# A lysine-rich strand edge: heavy and light chain edits against a T9SS sorting domain

The most distinctive feature of this site is a lysine near the end of the target. In the starting model it sits between two acidic residues, one from each antibody chain, with greasy side chains around it. The target is the T9SS type A sorting domain-containing protein from Bacteroides cellulosilyticus, and the binder is an antibody Fv. Everything said here about structure and binding is inferred by computation; none of it has been observed in an experiment.

Target sequence: MYRSIDINKEGNIKIKYELKQNNDISLLLYDLEGRQLFAKSAVSQLSGHYHETIQIEKQSRGKYLLIIIVGDKKYVEKIVKF

Starting binder, heavy then light chain: VH: EVQLLESGGGLVQPGGSLRLSCAASGFTLDIFADTWVRQAPGKGLEWVSSISSNGVRTYYADSVKGRFTISRDNSKNTLYLQMNSLRAEDTAVYYCAKEGVFGPEPVLYILWGRGTLVTVSS VL: DIQMTQSPSSLSASVGDRVTITCRASQSVDNNLNWYQQKPGKAPKLLIYAVDKLLSGVPSRFSGSGSGTDFTLTISSLQPEDFATYYCQQDGIVSWTFGQGTKLEIK

Here is the predicted structure of the unmutated complex.
Amino acid sequence: MYRSIDINKEGNIKIKYELKQNNDISLLLYDLEGRQLFAKSAVSQLSGHYHETIQIEKQSRGKYLLIIIVGDKKYVEKIVKF
Amino acid sequence: EVQLLESGGGLVQPGGSLRLSCAASGFTLDIFADTWVRQAPGKGLEWVSSISSNGVRTYYADSVKGRFTISRDNSKNTLYLQMNSLRAEDTAVYYCAKEGVFGPEPVLYILWGRGTLVTVSS
Amino acid sequence: DIQMTQSPSSLSASVGDRVTITCRASQSVDNNLNWYQQKPGKAPKLLIYAVDKLLSGVPSRFSGSGSGTDFTLTISSLQPEDFATYYCQQDGIVSWTFGQGTKLEIK
Repeated sequence: MYRSIDINKEGNIKIKYELKQNNDISLLLYDLEGRQLFAKSAVSQLSGHYHETIQIEKQSRGKYLLIIIVGDKKYVEKIVKF
Repeated sequence: EVQLLESGGGLVQPGGSLRLSCAASGFTLDIFADTWVRQAPGKGLEWVSSISSNGVRTYYADSVKGRFTISRDNSKNTLYLQMNSLRAEDTAVYYCAKEGVFGPEPVLYILWGRGTLVTVSS
Repeated sequence: DIQMTQSPSSLSASVGDRVTITCRASQSVDNNLNWYQQKPGKAPKLLIYAVDKLLSGVPSRFSGSGSGTDFTLTISSLQPEDFATYYCQQDGIVSWTFGQGTKLEIK
């Protein structure tokens, strides 16, 4: 799956992805302590291009785990906030 | 600490039924899917079934489709496997496994229970 | 389905030897590849996740490498407590699949 993850100067995560077929999408973000900071769970979406923003400007510097679930597939992304 | 404990195993005749439970203790956020894996005596590990974190999607190995039903009860933080029409080849230790973010880094780990033995024998 | 093929099925080695176990996926699993150690009568123990990340408390003699479809577990200097069966596992899709296992016997 095509995907692009970026974190801007303010510490907000910007996620771009393409669905080539209709599918369910989950976006889940976790901090170092395992707290769920954001959840979009199993939302049905048509094929197309999507942009999502997760606001973490108030969160500490450090590492975060972003999990992207597309149907029965998962993608695990580490994010570092400076 | 997060722990998983399976229960409900035992001896059952072919065609019988058992319900396995997997209790999670400690505070855990459901991340991905809860899973049952089995291991027949002297054999390798075999995925049996998974249920998505919101409970909407269930998945089964071909060998158990139509006979086994995975479910969960969020109020009890417990995963279930209802096993019907049991066969001798279902004899195995059944493990529950849970994906989570554990430890000092935000990394996806897989936590396993100790397993519960199911014996299907005449 | 993603099939996982381990090689070898069994292996005998001496204390101090370097041991390698390979795992091949039938299609790419990206970095969603885990390694387990299992001793008789025990649940599988996760050693390595995401190809090459050691869990806390796993000895540094264990390492993992590979990408896509071809992966390797290495024990750099075999110890007596490393007698076990080792499994690779993909968790990139919800229907997990495991390699058939490699039984490591120490002489």

Residues are numbered sequentially along each chain. The central lysine is target Lys74. Heavy Glu99 and light Asp91 form salt bridges with it, while heavy Phe32 and Leu108 lie against it. Nearby, heavy Leu29, Ile31 and Val101 cover target Tyr30, and heavy Arg57 pairs with target Asp24. This design is the first current lead.

## Trial 1: heavy Asp30 to Ser, heavy Ser53 to Arg

Mutant: heavy Asp30 to Ser with heavy Ser53 to Arg; predicted classification: strongly affinity-enhancing. Both edits carry forward. Asp30, in CDR-H1, only grazes target Tyr30 and Gln36, and Ser30 makes no lasting contact. In CDR-H2, Ser53 touches nothing, whereas Arg53 lies against target Leu28. Heavy Phe32 also reaches Lys73, and Arg57 adds a hydrogen bond to Ser44. The longer Arg53 side chain probably accounts for the new Leu28 contact, but the trial cannot divide the gain between the edits.

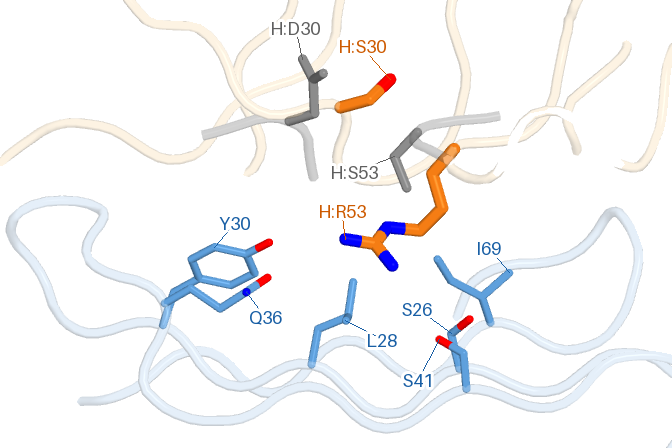
Heavy Ser53 to Arg and Asp30 to Ser near target Leu28, Tyr30 and Gln36, with the old side chains gray, the new ones orange and the target's residues blue. The close-ups each come from a single predicted structure, whose polar contacts are dashed; the text follows the consensus of the predictions, so the two can differ.

## Trial 2: light Asn32 to Asp

The modeled complex suggests that light Asn32 to Asp, versus the current lead, greatly loosens binding to the target. The edit is dropped. Asn32, in CDR-L1, lightly touches target Lys74; with Asp32 the model no longer settles on a credible placement. An acid beside a lysine might be expected to help, so simple charge matching does not explain this result.

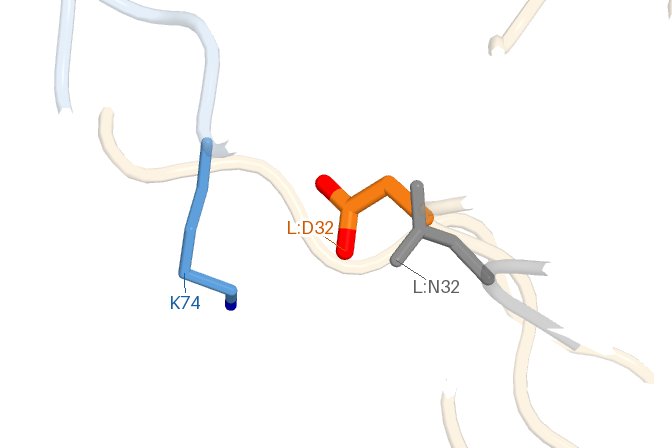
Light Asn32 to Asp, shown with target Lys74.

## Trial 3: light Val94 to Arg

Note re light Val94 to Arg: it is predicted to weaken affinity for the target severely. Val94 stays. This CDR-L3 residue lies against target Asp72 and shares a backbone-to-backbone hydrogen bond with it. With Arg94, no reliable placement emerges. Arginine's charge should suit Asp72, so the contacts leave the loss unexplained.

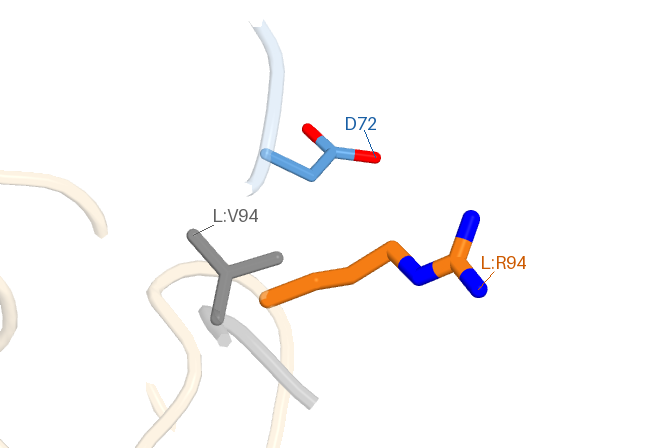
Light Val94 to Arg, shown with target Asp72.

## Trial 4: heavy Phe32 to Glu, heavy Pro106 to Ala

With heavy Phe32 to Glu and heavy Pro106 to Ala together, the binder likely ranks far below the current lead. Neither edit is kept. In CDR-H1, Phe32 covers target Ile69, Asp72, Lys73 and Lys74; Glu32 keeps only Ile69. In CDR-H3, Pro106 touches Leu32, Lys63, Tyr64 and Leu65, while Ala106 keeps only Leu32. Both replacements give up contact surface, a plausible reason for the loss, but their shares cannot be separated.

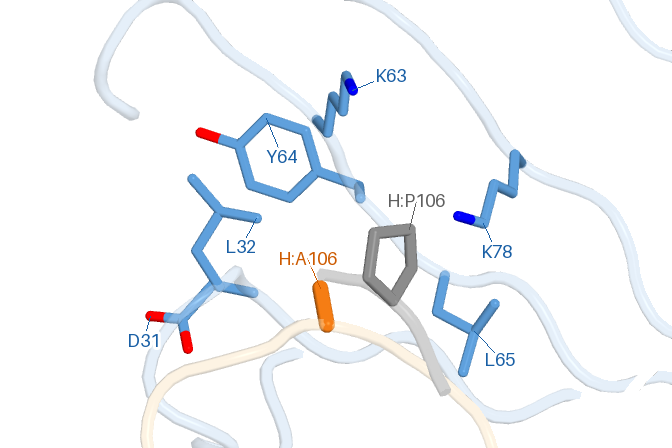
Heavy Pro106 to Ala near target Leu32, Lys63, Tyr64 and Leu65.

## Trial 5: light Gly92 to Phe, light Val94 to Arg

Mutant: light Gly92 to Phe with light Val94 to Arg; predicted classification: affinity-enhancing. Both edits join the lead. Phe92 keeps Gly92's backbone-to-backbone hydrogen bond with target Lys74 and adds contact with Lys73, Lys74 and Tyr75. Arg94 keeps the backbone pairing with Asp72, and its side chain hydrogen-bonds to the backbone of Gly71. Light Asn32 now does the same to the backbone of Lys74. Arg94 alone fared badly in Trial 3, so its value seems to depend on its partner; the broad aromatic ring of Phe92 may help to anchor the loop.

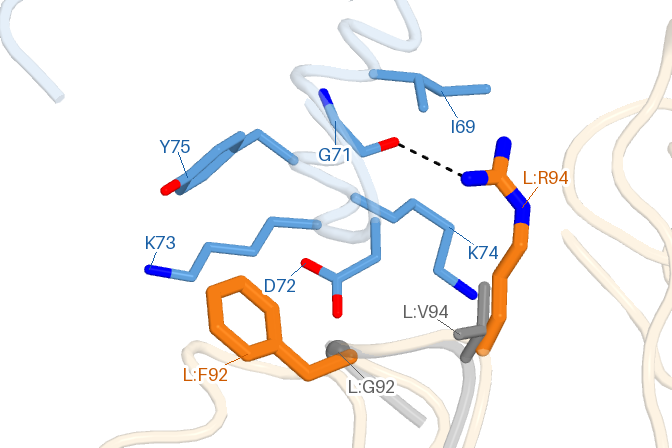
Light Gly92 to Phe and Val94 to Arg near target Gly71, Asp72, Lys73, Lys74 and Tyr75.

## Trial 6: heavy Arg57 to Leu, heavy Gly103 to Ile

The modeled complex suggests that heavy Arg57 to Leu with heavy Gly103 to Ile, versus the current lead, does not change binding to the target. The lead stands. Leu57, in CDR-H2, cannot form Arg57's salt bridge with target Asp24 and makes no lasting contact. In CDR-H3, Gly103 only brushes Leu32 and Glu33, while Ile103 rests on Glu33. The two changes may offset each other, or each may matter little.

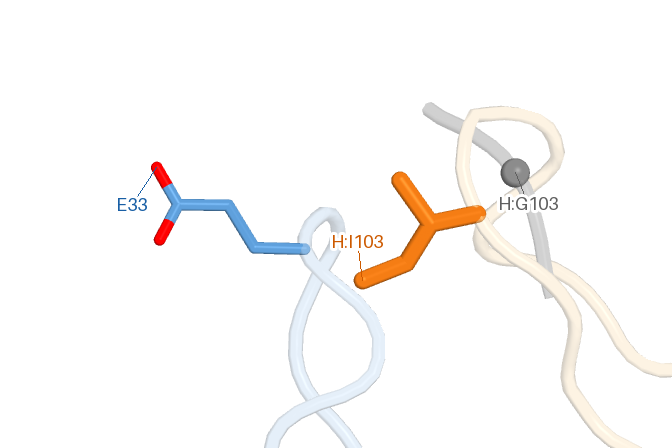
Heavy Gly103 to Ile, shown with target Glu33.

## Trial 7: heavy Leu108 to Lys

Note re heavy Leu108 to Lys: it is predicted to leave affinity for the target about as it is. The edit is not carried forward. Leu108, in CDR-H3, lies on target Ile67 and Lys74; Lys108 makes no lasting contact. Placing a positive charge near Lys74 is unfavorable in principle, but heavy Tyr109 gains contact with Leu65, which may partly compensate.

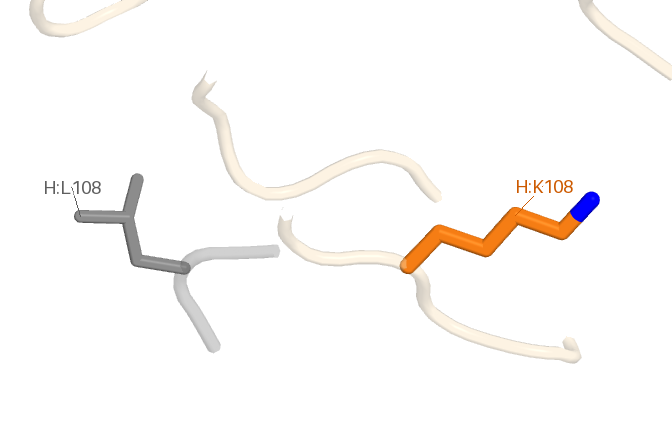
Heavy Leu108 to Lys, with the old binder laid onto the new pose and no target residue close enough to be drawn.

## Trial 8: heavy Val101 to Phe, light Phe92 to Ser

With heavy Val101 to Phe and light Phe92 to Ser, the binder likely ranks alongside the current lead. Neither edit is adopted. Val101, in CDR-H3, touches target Tyr30; the larger Phe101 also reaches Gly34 and Leu65. Ser92 keeps the backbone bond to Lys74 but loses the ring's contact with Lys73, Lys74 and Tyr75. Added bulk on the heavy chain may offset the loss on the light chain, though the pair cannot prove it.

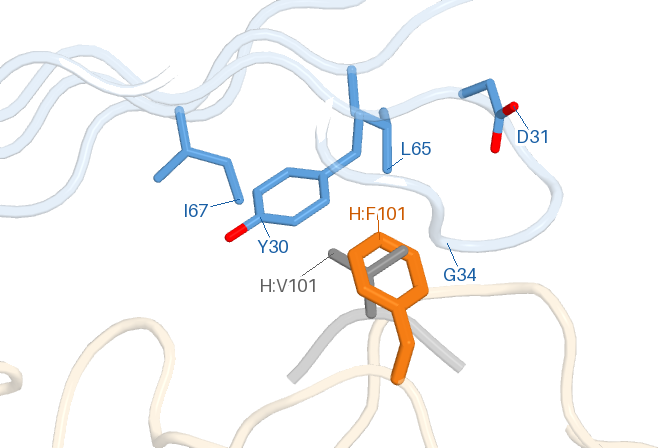
Heavy Val101 to Phe near target Tyr30, Gly34 and Leu65.

## Trial 9: heavy Phe32 to Ser

Mutant: heavy Phe32 to Ser; predicted classification: strongly affinity-reducing. Phe32 remains. Its ring covers target Ile69, Asp72, Lys73 and Lys74, whereas Ser32 only skims Ile69 and Lys74. Light Arg94 also loses its bond to the backbone of Gly71. This edit stands alone, so the predicted loss belongs to it, probably because serine is too small and polar to replace the aromatic surface.

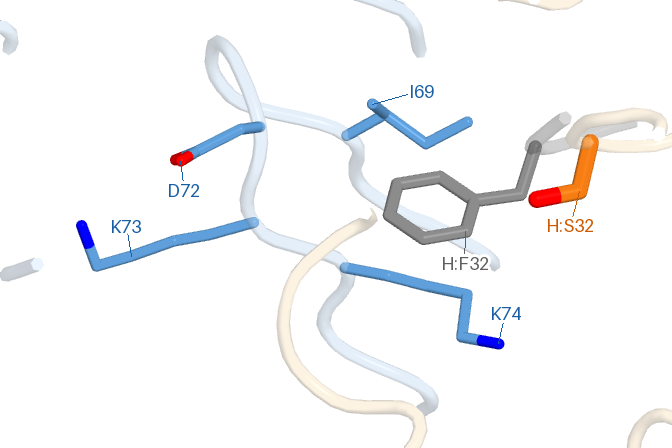
Heavy Phe32 to Ser near target Ile69, Asp72, Lys73 and Lys74.

## Trial 10: heavy Gly103 to Ala

The modeled complex suggests that heavy Gly103 to Ala, versus the current lead, tightens binding to the target. Ala103 is carried forward. Yet Gly103 makes only slight contact with target Leu32 and Glu33, Ala103 makes none that lasts, and heavy Pro106 loses Asp31. The contacts do not explain the gain. Alanine generally makes a loop less flexible than glycine does, which is one possible reason.

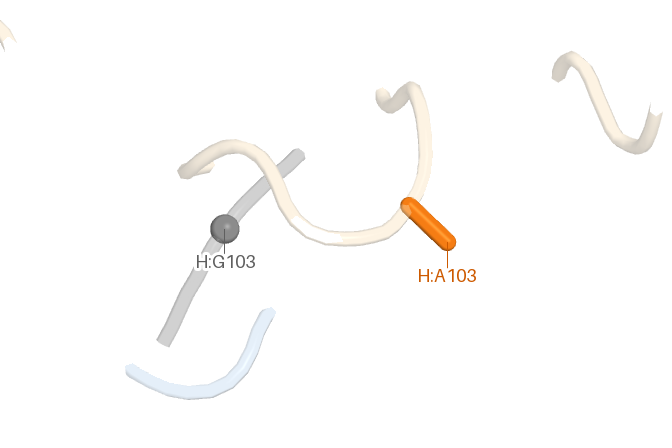
Heavy Gly103 to Ala, with the old binder laid onto the new pose and no target residue close enough to be drawn.

## Trial 11: heavy Ser30 to Asp, heavy Phe32 to Leu

Note re heavy Ser30 to Asp with heavy Phe32 to Leu: the pair is predicted to weaken affinity for the target severely. The lead keeps Ser30 and Phe32. Asp30 gains hydrogen bonds to target Tyr30 and Gln36, but Leu32 trades Phe32's contacts with Ile69, Asp72, Lys73 and Lys74 for Ile67 alone. The smaller, non-aromatic side chain is a likely contributor, though the pair does not isolate it.

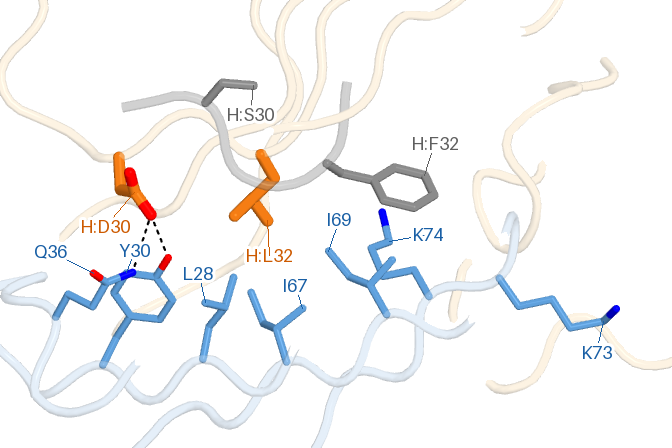
Heavy Phe32 to Leu and Ser30 to Asp near target Tyr30, Gln36, Ile67, Ile69, Lys73 and Lys74.

## Trial 12: heavy Leu108 to Lys

With heavy Leu108 to Lys, now tested beside Ala103, the binder likely ranks below the current lead. Leu108 stays. As before, Lys108 gives up target Ile67 and Lys74. This time heavy Ile31 also loses Tyr30, and light Asn32 loses a hydrogen bond to Lys74. Swapping a greasy side chain for a charged one near a lysine is a reasonable explanation, but the neutral forecast in Trial 7 shows that the penalty depends on context.

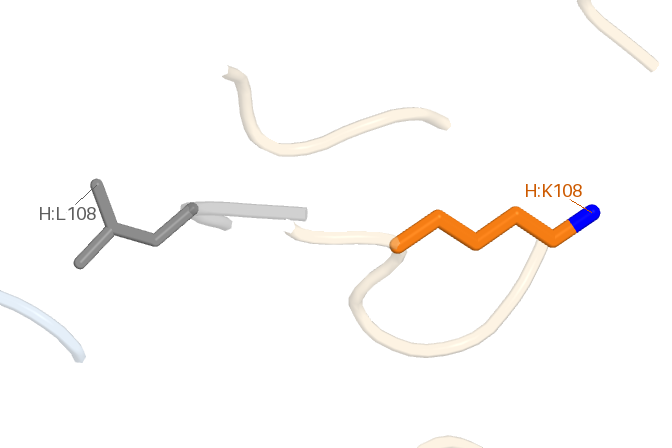
Heavy Leu108 to Lys in the later lead, with the old binder laid onto the new pose and no target residue close enough to be drawn.

## Trial 13: heavy Ser30 to Asp, light Ile93 to Ser

Mutant: heavy Ser30 to Asp with light Ile93 to Ser; predicted classification: strongly affinity-reducing. Neither edit is kept. Asp30 again bonds to target Tyr30 and Gln36, but heavy Phe32 loses Asp72 and Lys73. In CDR-L3, Ile93 lies on those same two residues, while Ser93 only hydrogen-bonds to Asp72. Less greasy contact probably contributes, with the blame unassigned.

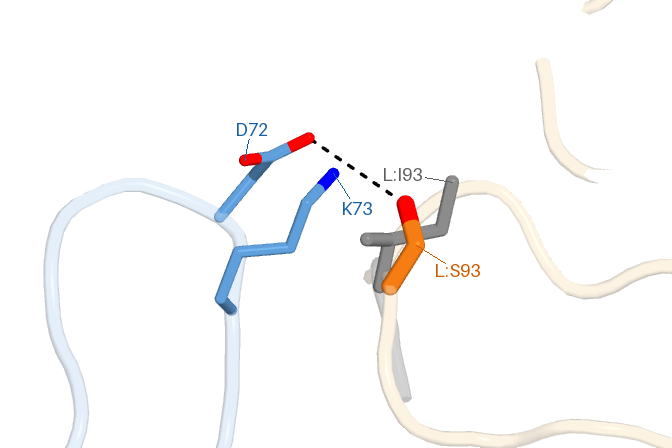
Light Ile93 to Ser near target Asp72 and Lys73.

## Trial 14: heavy Arg57 to Lys, heavy Leu108 to Phe

The modeled complex suggests that heavy Arg57 to Lys with heavy Leu108 to Phe, versus the current lead, greatly loosens binding to the target. Both edits are dropped. Lys57 preserves the salt bridge with target Asp24. Phe108 leaves Ile67 and Lys74 for Leu65, and light Asn32 loses its hydrogen bond to the Lys74 side chain. The bulkier ring may fit poorly where leucine sat, but the paired edits leave that uncertain.

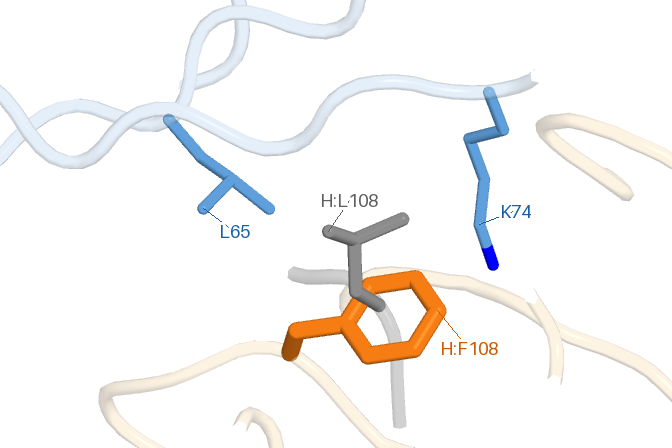
Heavy Leu108 to Phe near target Leu65 and Lys74, with the old binder laid onto the new pose.

## Trial 15: heavy Leu108 to Thr, light Ile93 to Leu

Note re heavy Leu108 to Thr with light Ile93 to Leu: the pair is predicted to weaken affinity for the target. The lead is unchanged. Thr108 keeps target Ile67 and gains Val76 but loses Lys74. Leu93 touches Asp72 and Lys73, just as Ile93 does. Threonine's smaller, more polar side chain may be the weaker fit, although the trial does not separate the edits.

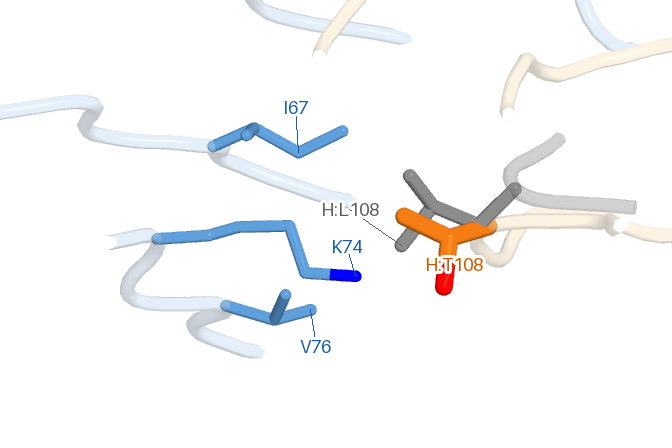
Heavy Leu108 to Thr near target Ile67, Lys74 and Val76.

## Trial 16: heavy Ser30 to Asp

With heavy Ser30 to Asp alone, the binder likely ranks far below the current lead. Ser30 stays. Asp30 hydrogen-bonds to target Tyr30 and Gln36, yet heavy Ile31 loses Tyr30, and Phe32 trades Asp72 and Lys73 for Leu28, Tyr30 and Ile67. The new polar bonds apparently do not repay that rearrangement.

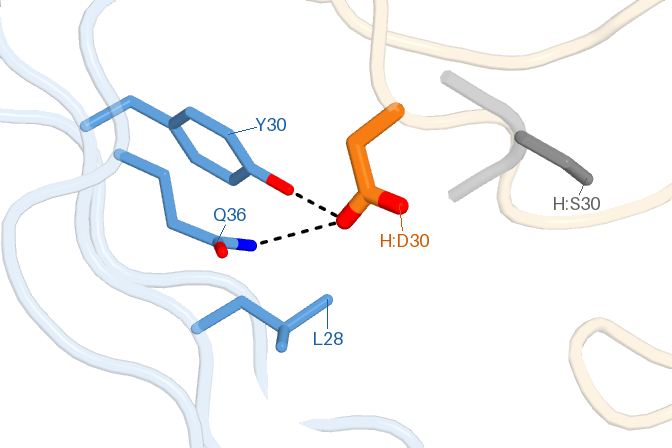
Heavy Ser30 to Asp near target Leu28, Tyr30 and Gln36.

## Trial 17: heavy Phe32 to Leu, light Ile93 to Asp

Mutant: heavy Phe32 to Leu with light Ile93 to Asp; predicted classification: strongly affinity-reducing. Neither edit is adopted. Leu32 again reaches only target Ile67. Asp93 gains a salt bridge with Lys73 but sits close to Asp72, whose like charge should repel it. Lost aromatic surface and this repulsion may both contribute.

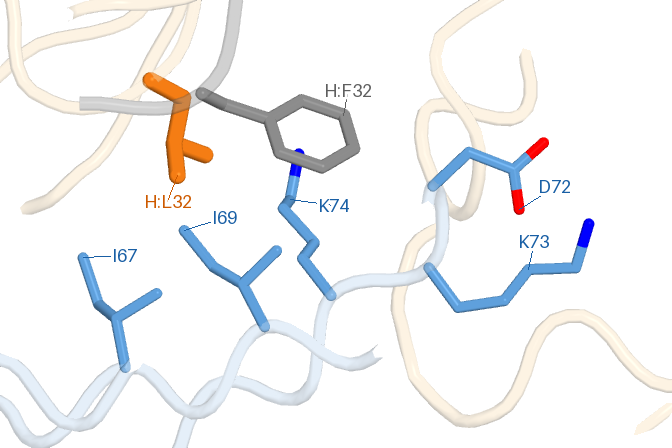
Heavy Phe32 to Leu near target Ile67, Ile69, Asp72, Lys73 and Lys74.

## Trial 18: light Arg94 to Ala

The modeled complex suggests that light Arg94 to Ala, versus the current lead, greatly loosens binding to the target. Arg94 stays. Ala94 keeps the backbone pairing with target Asp72 but loses the side chain's hydrogen bond to the backbone of Gly71, and light Asn32 loses its bond to the Lys74 side chain. Alanine is too short and nonpolar to replace arginine's polar reach.

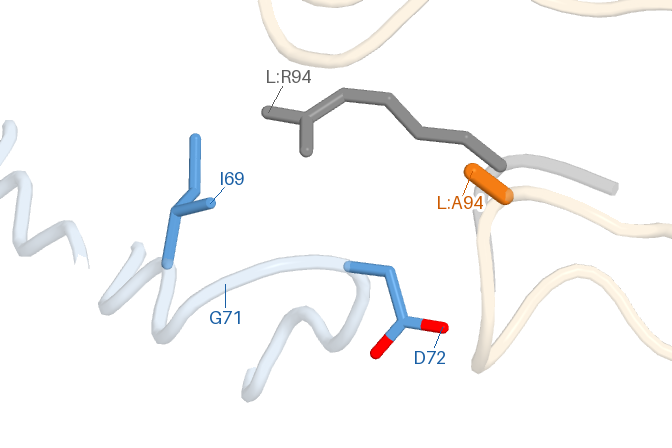
Light Arg94 to Ala near target Gly71 and Asp72.

## The final design

The overall best is the lead from Trial 10, predicted to bind far better than the start. It carries heavy Ser30, Arg53 and Ala103, and light Phe92 and Arg94.

Final binder, heavy then light chain: VH: EVQLLESGGGLVQPGGSLRLSCAASGFTLSIFADTWVRQAPGKGLEWVSSISRNGVRTYYADSVKGRFTISRDNSKNTLYLQMNSLRAEDTAVYYCAKEGVFAPEPVLYILWGRGTLVTVSS VL: DIQMTQSPSSLSASVGDRVTITCRASQSVDNNLNWYQQKPGKAPKLLIYAVDKLLSGVPSRFSGSGSGTDFTLTISSLQPEDFATYYCQQDFIRSWTFGQGTKLEIK

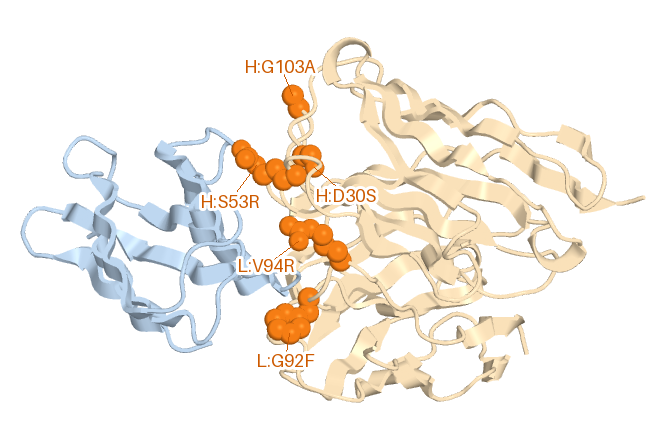
The whole final complex, with the target pale blue, the binder pale orange and the side chains that differ from the start shown as orange spheres.

## What this target wants from a binder

The predictions favor a broad aromatic side chain at heavy 32, over target Ile69 and the Asp72 to Lys74 stretch. Serine alone fares far worse there, and glutamate and leucine do so in pairs. Heavy 30 favors small, uncharged serine over aspartate, even though aspartate forms more hydrogen bonds. Heavy 108 favors leucine: lysine ranges from neutral to harmful, while phenylalanine and threonine fall short in company with other edits.

On the light chain, position 94 favors arginine when Phe92 is present, but not beside the original Gly92. Phe92 looks useful with Arg94, though its exchange for serine alongside Phe101 is predicted neutral. Asn32 is favored over aspartate. Ile93 looks worth keeping, but every replacement there was tested with a second edit.

Heavy 103 favors alanine for reasons the contacts do not show. The separate value of Arg53 is unknown, and so is the need for the Arg57 salt bridge. Overall, the predictions favor greasy and aromatic cover around Lys74, with acids kept where they already pair with it, and advise against adding an acid just because a lysine is near.